The target was a TIM barrel protein from Streptomyces, possibly a single domain of it.

Target sequence: DSRLDDALGLLADLGYDGVGLTLDHMHLDPLAPDLAARTARVARRLGEVGLGVTVETGGRYVLDPHRKHGPSLLDPDPEDRAARVRLLLRAVRIAAELGAHALHCFSGVLPAGTSPDEGWQRLAGALAPVAEAAEAARVPLAVEPEPGHLLATLSDFHHLRGLLGAPPPAVLGLTLD

Starting binder sequence: DDDDDDLRVILFFDDGPDGPSVRGYVYRRRPAGLTLIDAGTIDPRLARRLADLYDDDPELAARLRAAAR

The two are predicted to dock like this:
């Protein structure tokens, strides 16, 4: 998309060192049939203009036109959780090709009627394969604590690290905003 | 100082044999993009300033100060 190419050039001309790239319809659509070609074009352009990139997975309505951020990694239905995992696995591949400084993700909000312990088991189970893929692809995976989410604090982040292994995955990091 | 208030920070905490360290990226967030302030092993002075900025989370602030030694 030449509009994105021009915007990246402008950012570099203005002296910026990087850009946050949201995976959604408006920026880089992770469900586009020509995703590989689009990703390669963005990677080439970032290199040409000398911009770093972070990849954002908080796009709205990406998996479901009626659910702003759903399904999440914490949803009760395992097939819904798997859909989010598949999206994150696509995001790992995109981030790897872009040479991203990090792939950002959120835990999601604990569903009504779900205990925190169950929420943590769902989160760890869903993120384990994502962290494995990120490690294999050398993609830094950064979790962002968000008020109101299951993972809201640094203590929550370290809890997640412990659930994912001893030692925790080296690629697992923390985003602060 | 609004420079410190408009940051995007990505941190990886290592607990290696030489003690804690912090690696990552510190960006200034602007309306259109990001300006890189630090990358790699985070400068200890910056880590201490980040600890002061995030002092309403004492566990985070303590970890940043420990890693900045």
């Amino acid at each position: 998309d030449s509009r994105l190419d021009d915007a990246l050039g402008l950012l570099a001309d203005l002296g910026y060192d990087g850009v946050g790239l949201t995976l959604d319809h408006m920026h880089l659509d992770p469900l586009a049939p020509d995703l590989a070609a689009r990703t390669a074009r963005v990677a080439r352009r970032l290199g040409e203009v000398g911009l770093g990139v972070t990849v954002e997975t908080g796009g709205r309505y990406v998996l479901d036109p009626h659910r702003k951020h759903g399904p999440s990694l914490l949803d009760p239905d395992p097939e819904d959780r798997a859909a989010r995992v598949r999206l994150l696995l696509r995001a790992v591949r995109i981030a790897a090709e872009l040479g991203a400084h990090a792939l950002h993700c959120f835990s999601g909000v604990l569903p009504a009627g779900t205990s925190p312990d169950e929420g943590w088991q769902r989160l760890a189970g869903a993120l384990a394969p994502v962290a494995e893929a990120a490690e294999a692809a050398r993609v830094p995976l950064a979790v962002e604590p968000e008020p109101g989410h299951l993972l809201a604090t640094l203590s929550d982040f370290h809890h997640l690290r412990g659930l994912l292994g001893a030692p925790p995955p080296a690629v697992l990091g923390l985003t602060l905003d | 100082d609004d420079d410190d208030d408009d940051l995007r920070v990505i941190l990886f905490f290592d607990d290696g044999p030489d003690g804690p360290s912090v690696r990552g990226y510190v960006y200034r967030r602007r309306p259109a993009g990001l300006t890189l302030i630090d990358a790699g092993t985070i400068d200890p002075r910056l880590a201490r300033r980040l600890a002061d900025l995030y002092d309403d989370d004492p566990e985070l602030a303590a970890r940043l100060r420990a890693a900045a030694r």

All structures and binding outcomes here were computed, not measured.

The first candidate carried V to R at position 9, F to Y at position 13 and T to N at position 35. With these edits in place, the binder was predicted to bind far worse than the starting design, its parent sequence. Binder V9 had paired backbones with target L176, F13 had rested against target L174, and T35 had only grazed the target. The candidate could not be placed reliably, so no single edit could be blamed.

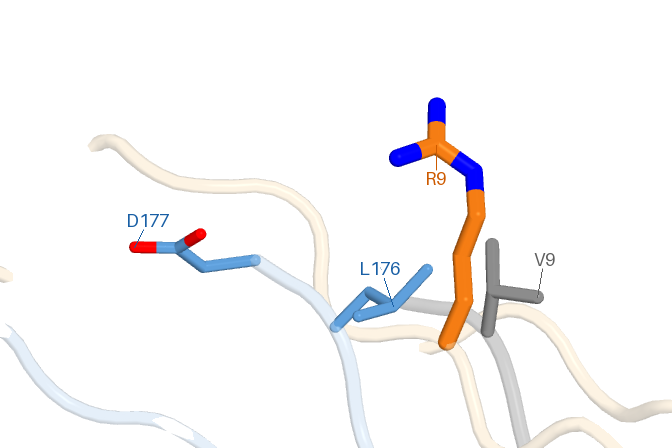
V to R at position 9, with the old side chain gray, the new one orange, and target L176 and D177 blue. Here and below, any dashes link polar atoms that lie close in one sampled model; the text counts only contacts that most of the models share.

The candidate with F to N at position 12, L to H at position 36 and L to A at position 60 was modelled as a severely compromised binder. Binder F12 had covered target P140, V171, L172 and G173, L36 had met target D17, and L60 had touched target L154 and L176. No dependable binding geometry emerged, perhaps because too much nonpolar surface was removed.

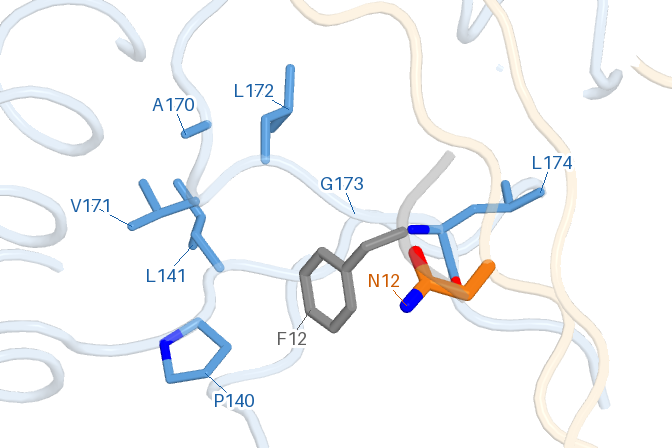
F to N at position 12, overlaid on the parent pose near target P140, V171 and L172.

Together, L to H at position 7, V to Q at position 9 and Y to W at position 54 weakened predicted binding. All three original residues lay near target L176, suggesting that the edits disturbed this region, but the new contacts were uncertain.

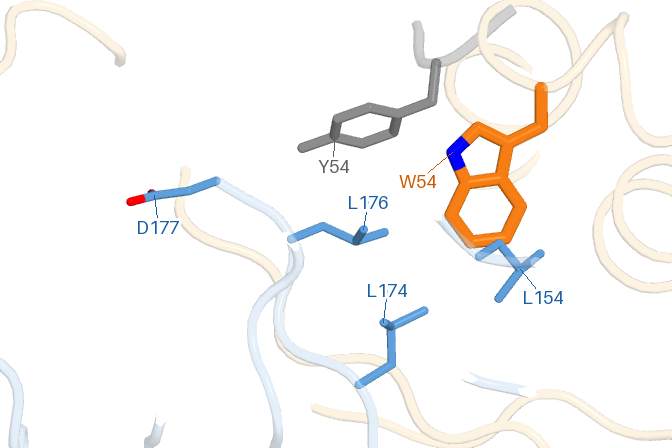
Y to W at position 54, overlaid on the parent pose near target L154 and L176.

With R to F at position 8, I to T at position 10 and Y to Q at position 25, the binder was expected to bind better, and it became the parent sequence. Binder R8 had formed salt bridges with target E56, E144 and D177; F8 instead lay against target T54, H104, T175 and D177. Binder T10 kept target H104 but lost A102, and Q25 only brushed target H101, where the tyrosine had packed. Burying a charge means stripping away its water, so a ring may have suited this site better, although the edits were not separated.

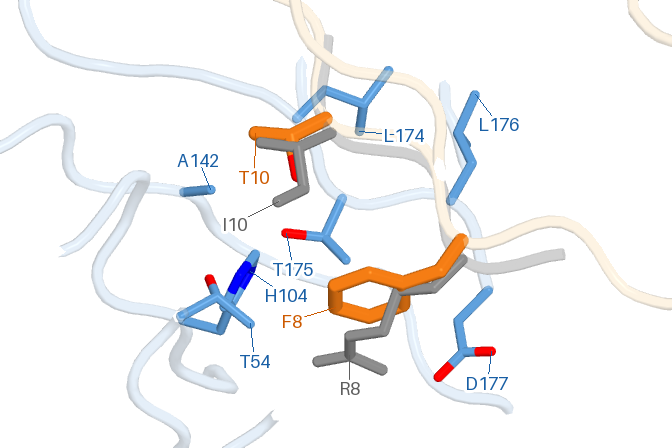
R to F at position 8 and I to T at position 10, with target T54, H104, T175 and D177.

The candidate combining L to I at position 34, D to N at position 57 and E to L at position 59 behaved as a poorer binder in the prediction. Position 34 lost its backbone hydrogen bonds to target D17 and G18, position 57 its hydrogen bond to target H158, and position 59 its salt bridge to target R161. Any of these polar losses could have contributed.

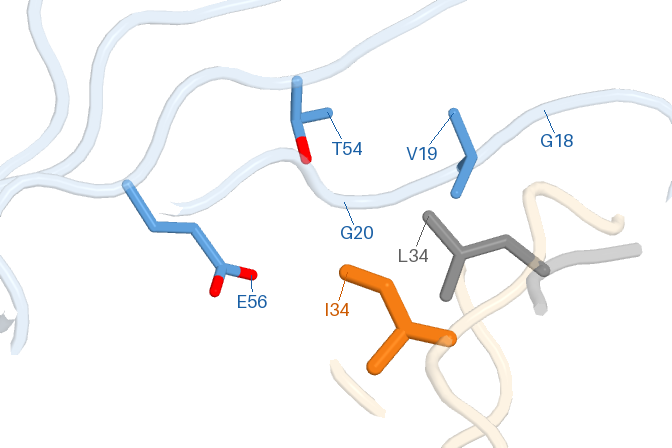
L to I at position 34, with target G18, V19 and T54.

F to L at position 13, V to A at position 22 and A to L at position 32 improved predicted binding and were carried forward. Binder L13 met target L174, whereas F13 had by then faced target F157, H158 and R161. Position 32 stayed against target Y16, and position 22 had no consistent contact before or after. Binder F8 also gained target E56, and binder L11 gained target L176, suggesting that the edits jointly seated the first strand better.

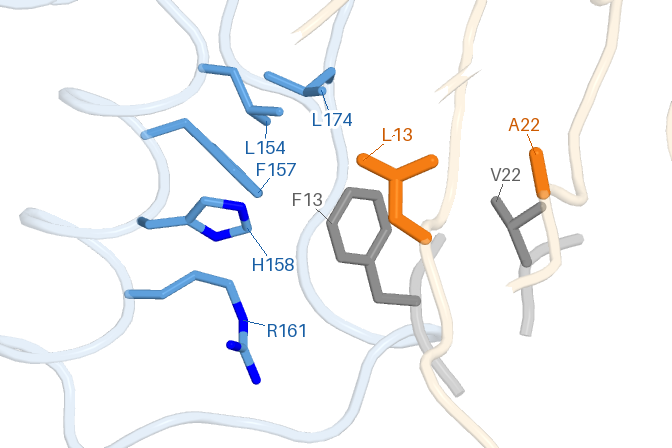
F to L at position 13 and V to A at position 22, with target F157, H158, R161 and L174.

With L to I at position 34 alone, the binder was predicted to bind far worse than the new parent sequence. Backbone pairing with target D17 and G18 survived, so the local contacts did not explain the drop. Elsewhere, binder F8 lost target E56, and F12 lost target P169 and A170. Isoleucine branches closer to the backbone than leucine, which may have altered how the sheet sat.

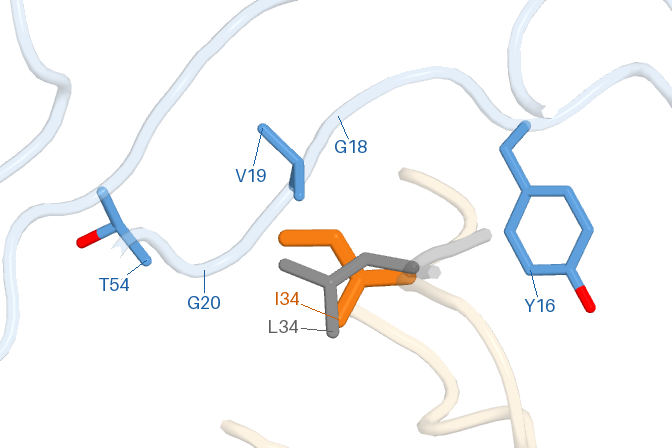
L to I at position 34, with target G18, V19 and G20.

The candidate with L to M at position 32, L to Y at position 34 and L to V at position 36 was computed to be a much weaker binder. The binder shifted, and its third strand lost the hydrogen bonds to target D17 and G18. Binder M32 now met target L11 and L14, Y34 met target A7 and L11, and V36 met target Y16. The new packing apparently could not replace the old pairing.

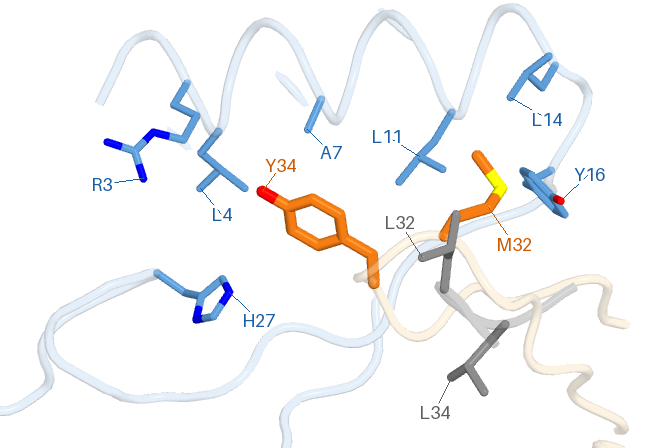
L to Y at position 34 and L to M at position 32 near target A7, L11 and L14, with the parent overlaid on the new pose.

T to L at position 10, F to Q at position 12 and L to Y at position 34 sharply weakened modelled binding. Binder T10 had touched target H104, F12 the nonpolar patch around target P140, and L34 target V19. No reliable placement remained. Polar glutamine probably suited that patch poorly, though the other edits may have mattered too.

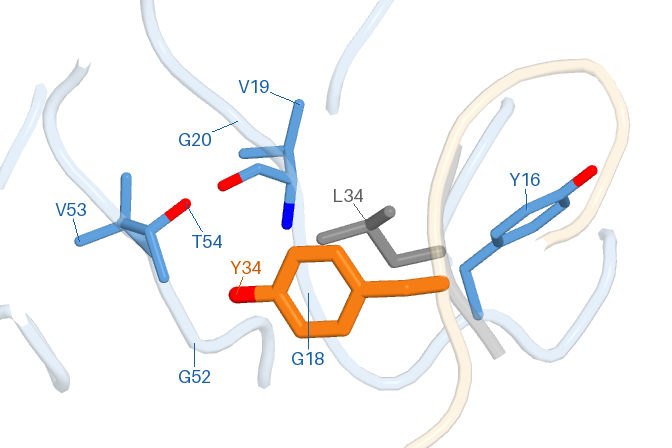
L to Y at position 34, with target G18, V19, G20 and T54.

With F to W at position 12, the binder was expected to bind worse. Tryptophan added hydrogen bonds to the backbone of target V171 and L172 but lost target P169 and A170, while binder F8, T10 and L11 each lost packing. The larger ring may have displaced the strand, costing more than the hydrogen bonds returned.

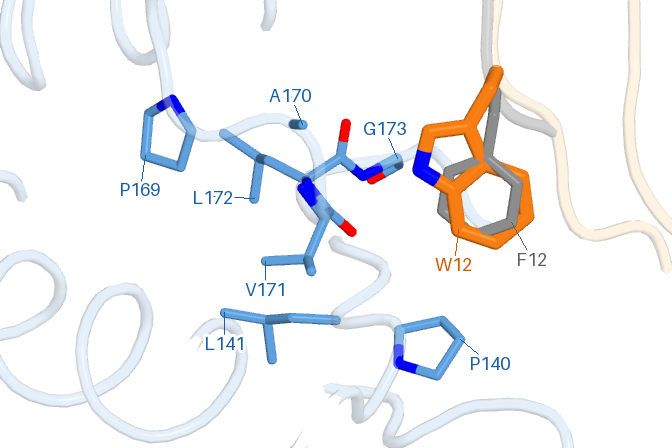
F to W at position 12, with target P140, V171, L172 and G173.

The candidate with Y to H at position 27, E to F at position 59 and L to I at position 60 was modelled as a badly compromised binder. In a shifted pose, binder H27 hydrogen-bonded to target T54 instead of H101, and F59 met target H158 and R161 instead of L154 and S155. Binder I60 only skimmed the target, where L60 had packed against target L154 and L176. Binder F8 also lost target E56 and H104, so the cost may have spread beyond the edited sites.

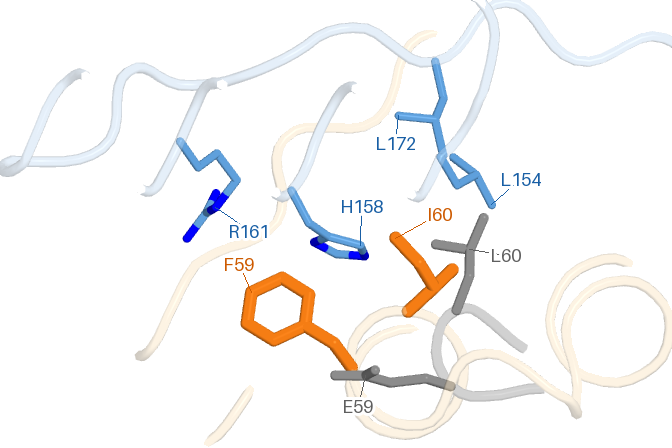
E to F at position 59 and L to I at position 60 near target L154, H158 and R161, with the parent overlaid on the new pose.

R to L at position 30 improved predicted binding and entered the parent sequence. This loop position lay against target Y16 before and after, and binder T35 gained contact with target L11. Leucine plausibly gave the tyrosine ring a nonpolar partner with no charge to accommodate and less flexibility to lose.

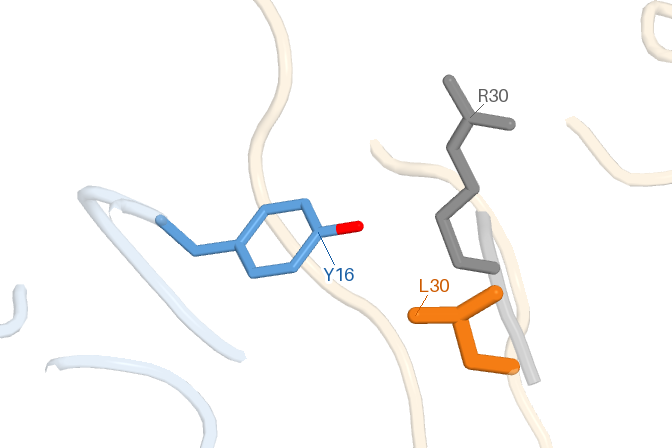
R to L at position 30, with target Y16.

With F to M at position 12, R to Q at position 29 and L to Y at position 34, the binder was predicted to bind far worse. The edits removed the ring facing target P140, the charge paired with target D177, and a leucine that by then lay against target G20 and E56. The resulting complex was too uncertain to show what replaced them.

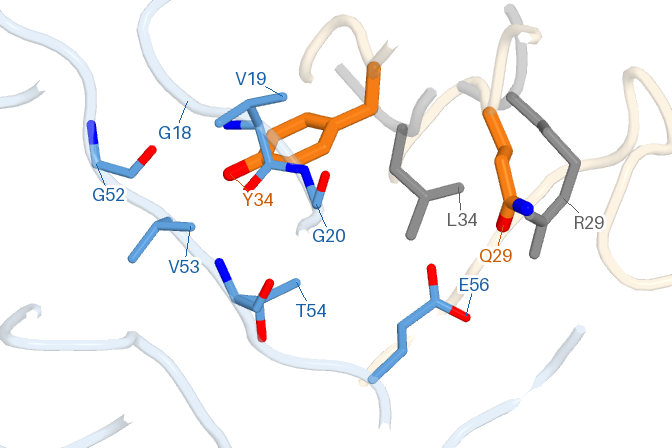
L to Y at position 34 and R to Q at position 29, overlaid on the parent pose near target G20, T54 and E56.

The candidate with Q to L at position 25 was computed to be a far poorer binder. Binder Q25, on the second strand, had rested against target H101; with leucine, no trustworthy pose was found. Tyrosine had also been accommodated here, so the site may have favored a side chain with a polar group.

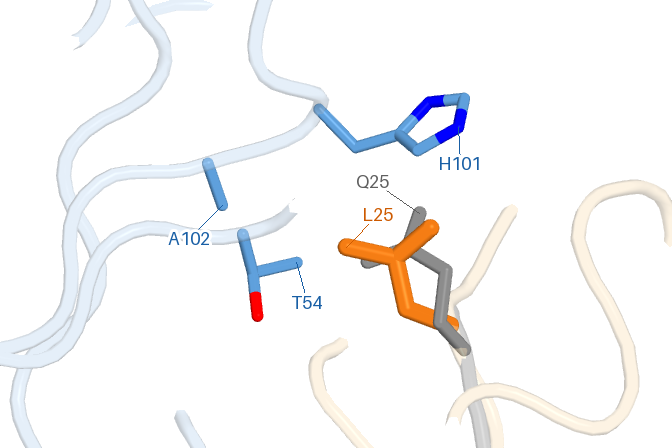
Q to L at position 25, with target T54, H101 and A102.

D to E at position 57 greatly weakened predicted binding. Binder D57, in a loop, had touched target T153 and hydrogen-bonded to the backbone of target L154, whereas E57 scarcely met either. Binder L34 also lost its pairing with target G20. The charge was unchanged, so the extra methylene probably misplaced the carboxylate.

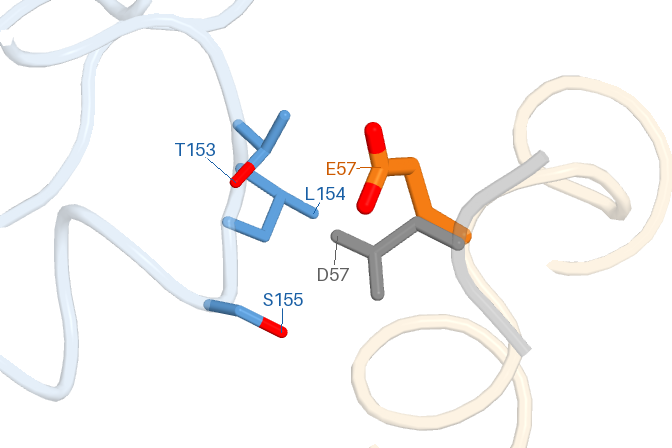
D to E at position 57 near target T153, L154 and S155, with the parent overlaid on the new pose.

The best design carried the new residues F8, T10, L13, A22, Q25, L30 and L32. It was predicted to bind far better than the start, with a confidently modelled interface.

Final binder sequence: DDDDDDLFVTLFLDDGPDGPSARGQVYRRLPLGLTLIDAGTIDPRLARRLADLYDDDPELAARLRAAAR

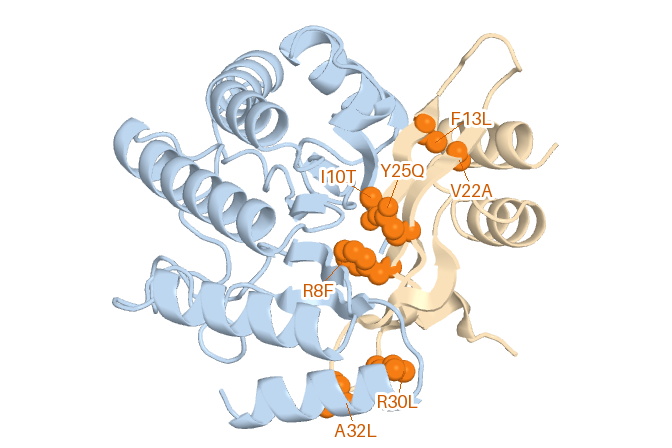
The final complex, with the target pale blue, the binder pale orange and the changed side chains as orange spheres.

Overall, the predictions favored backbone pairing at two places: binder V9 and L11 with target L176 and L174, and binder L34 and L36 with target G20 and G18. Single edits supported phenylalanine at position 12 for the nonpolar patch, leucine at positions 30 and 34, polar glutamine at position 25 and a short aspartate at position 57. Aromatic F8, small T10 and aliphatic L13 and L32 were favored only as parts of combined edits.

The predictions argued against tryptophan at position 12, leucine at position 25, and every tested combination containing tyrosine at position 34 or a nonaromatic residue at position 12. Even isoleucine at position 34 and glutamate at position 57 carried large predicted costs, suggesting that this target demanded a close match in side-chain shape and length as well as chemistry.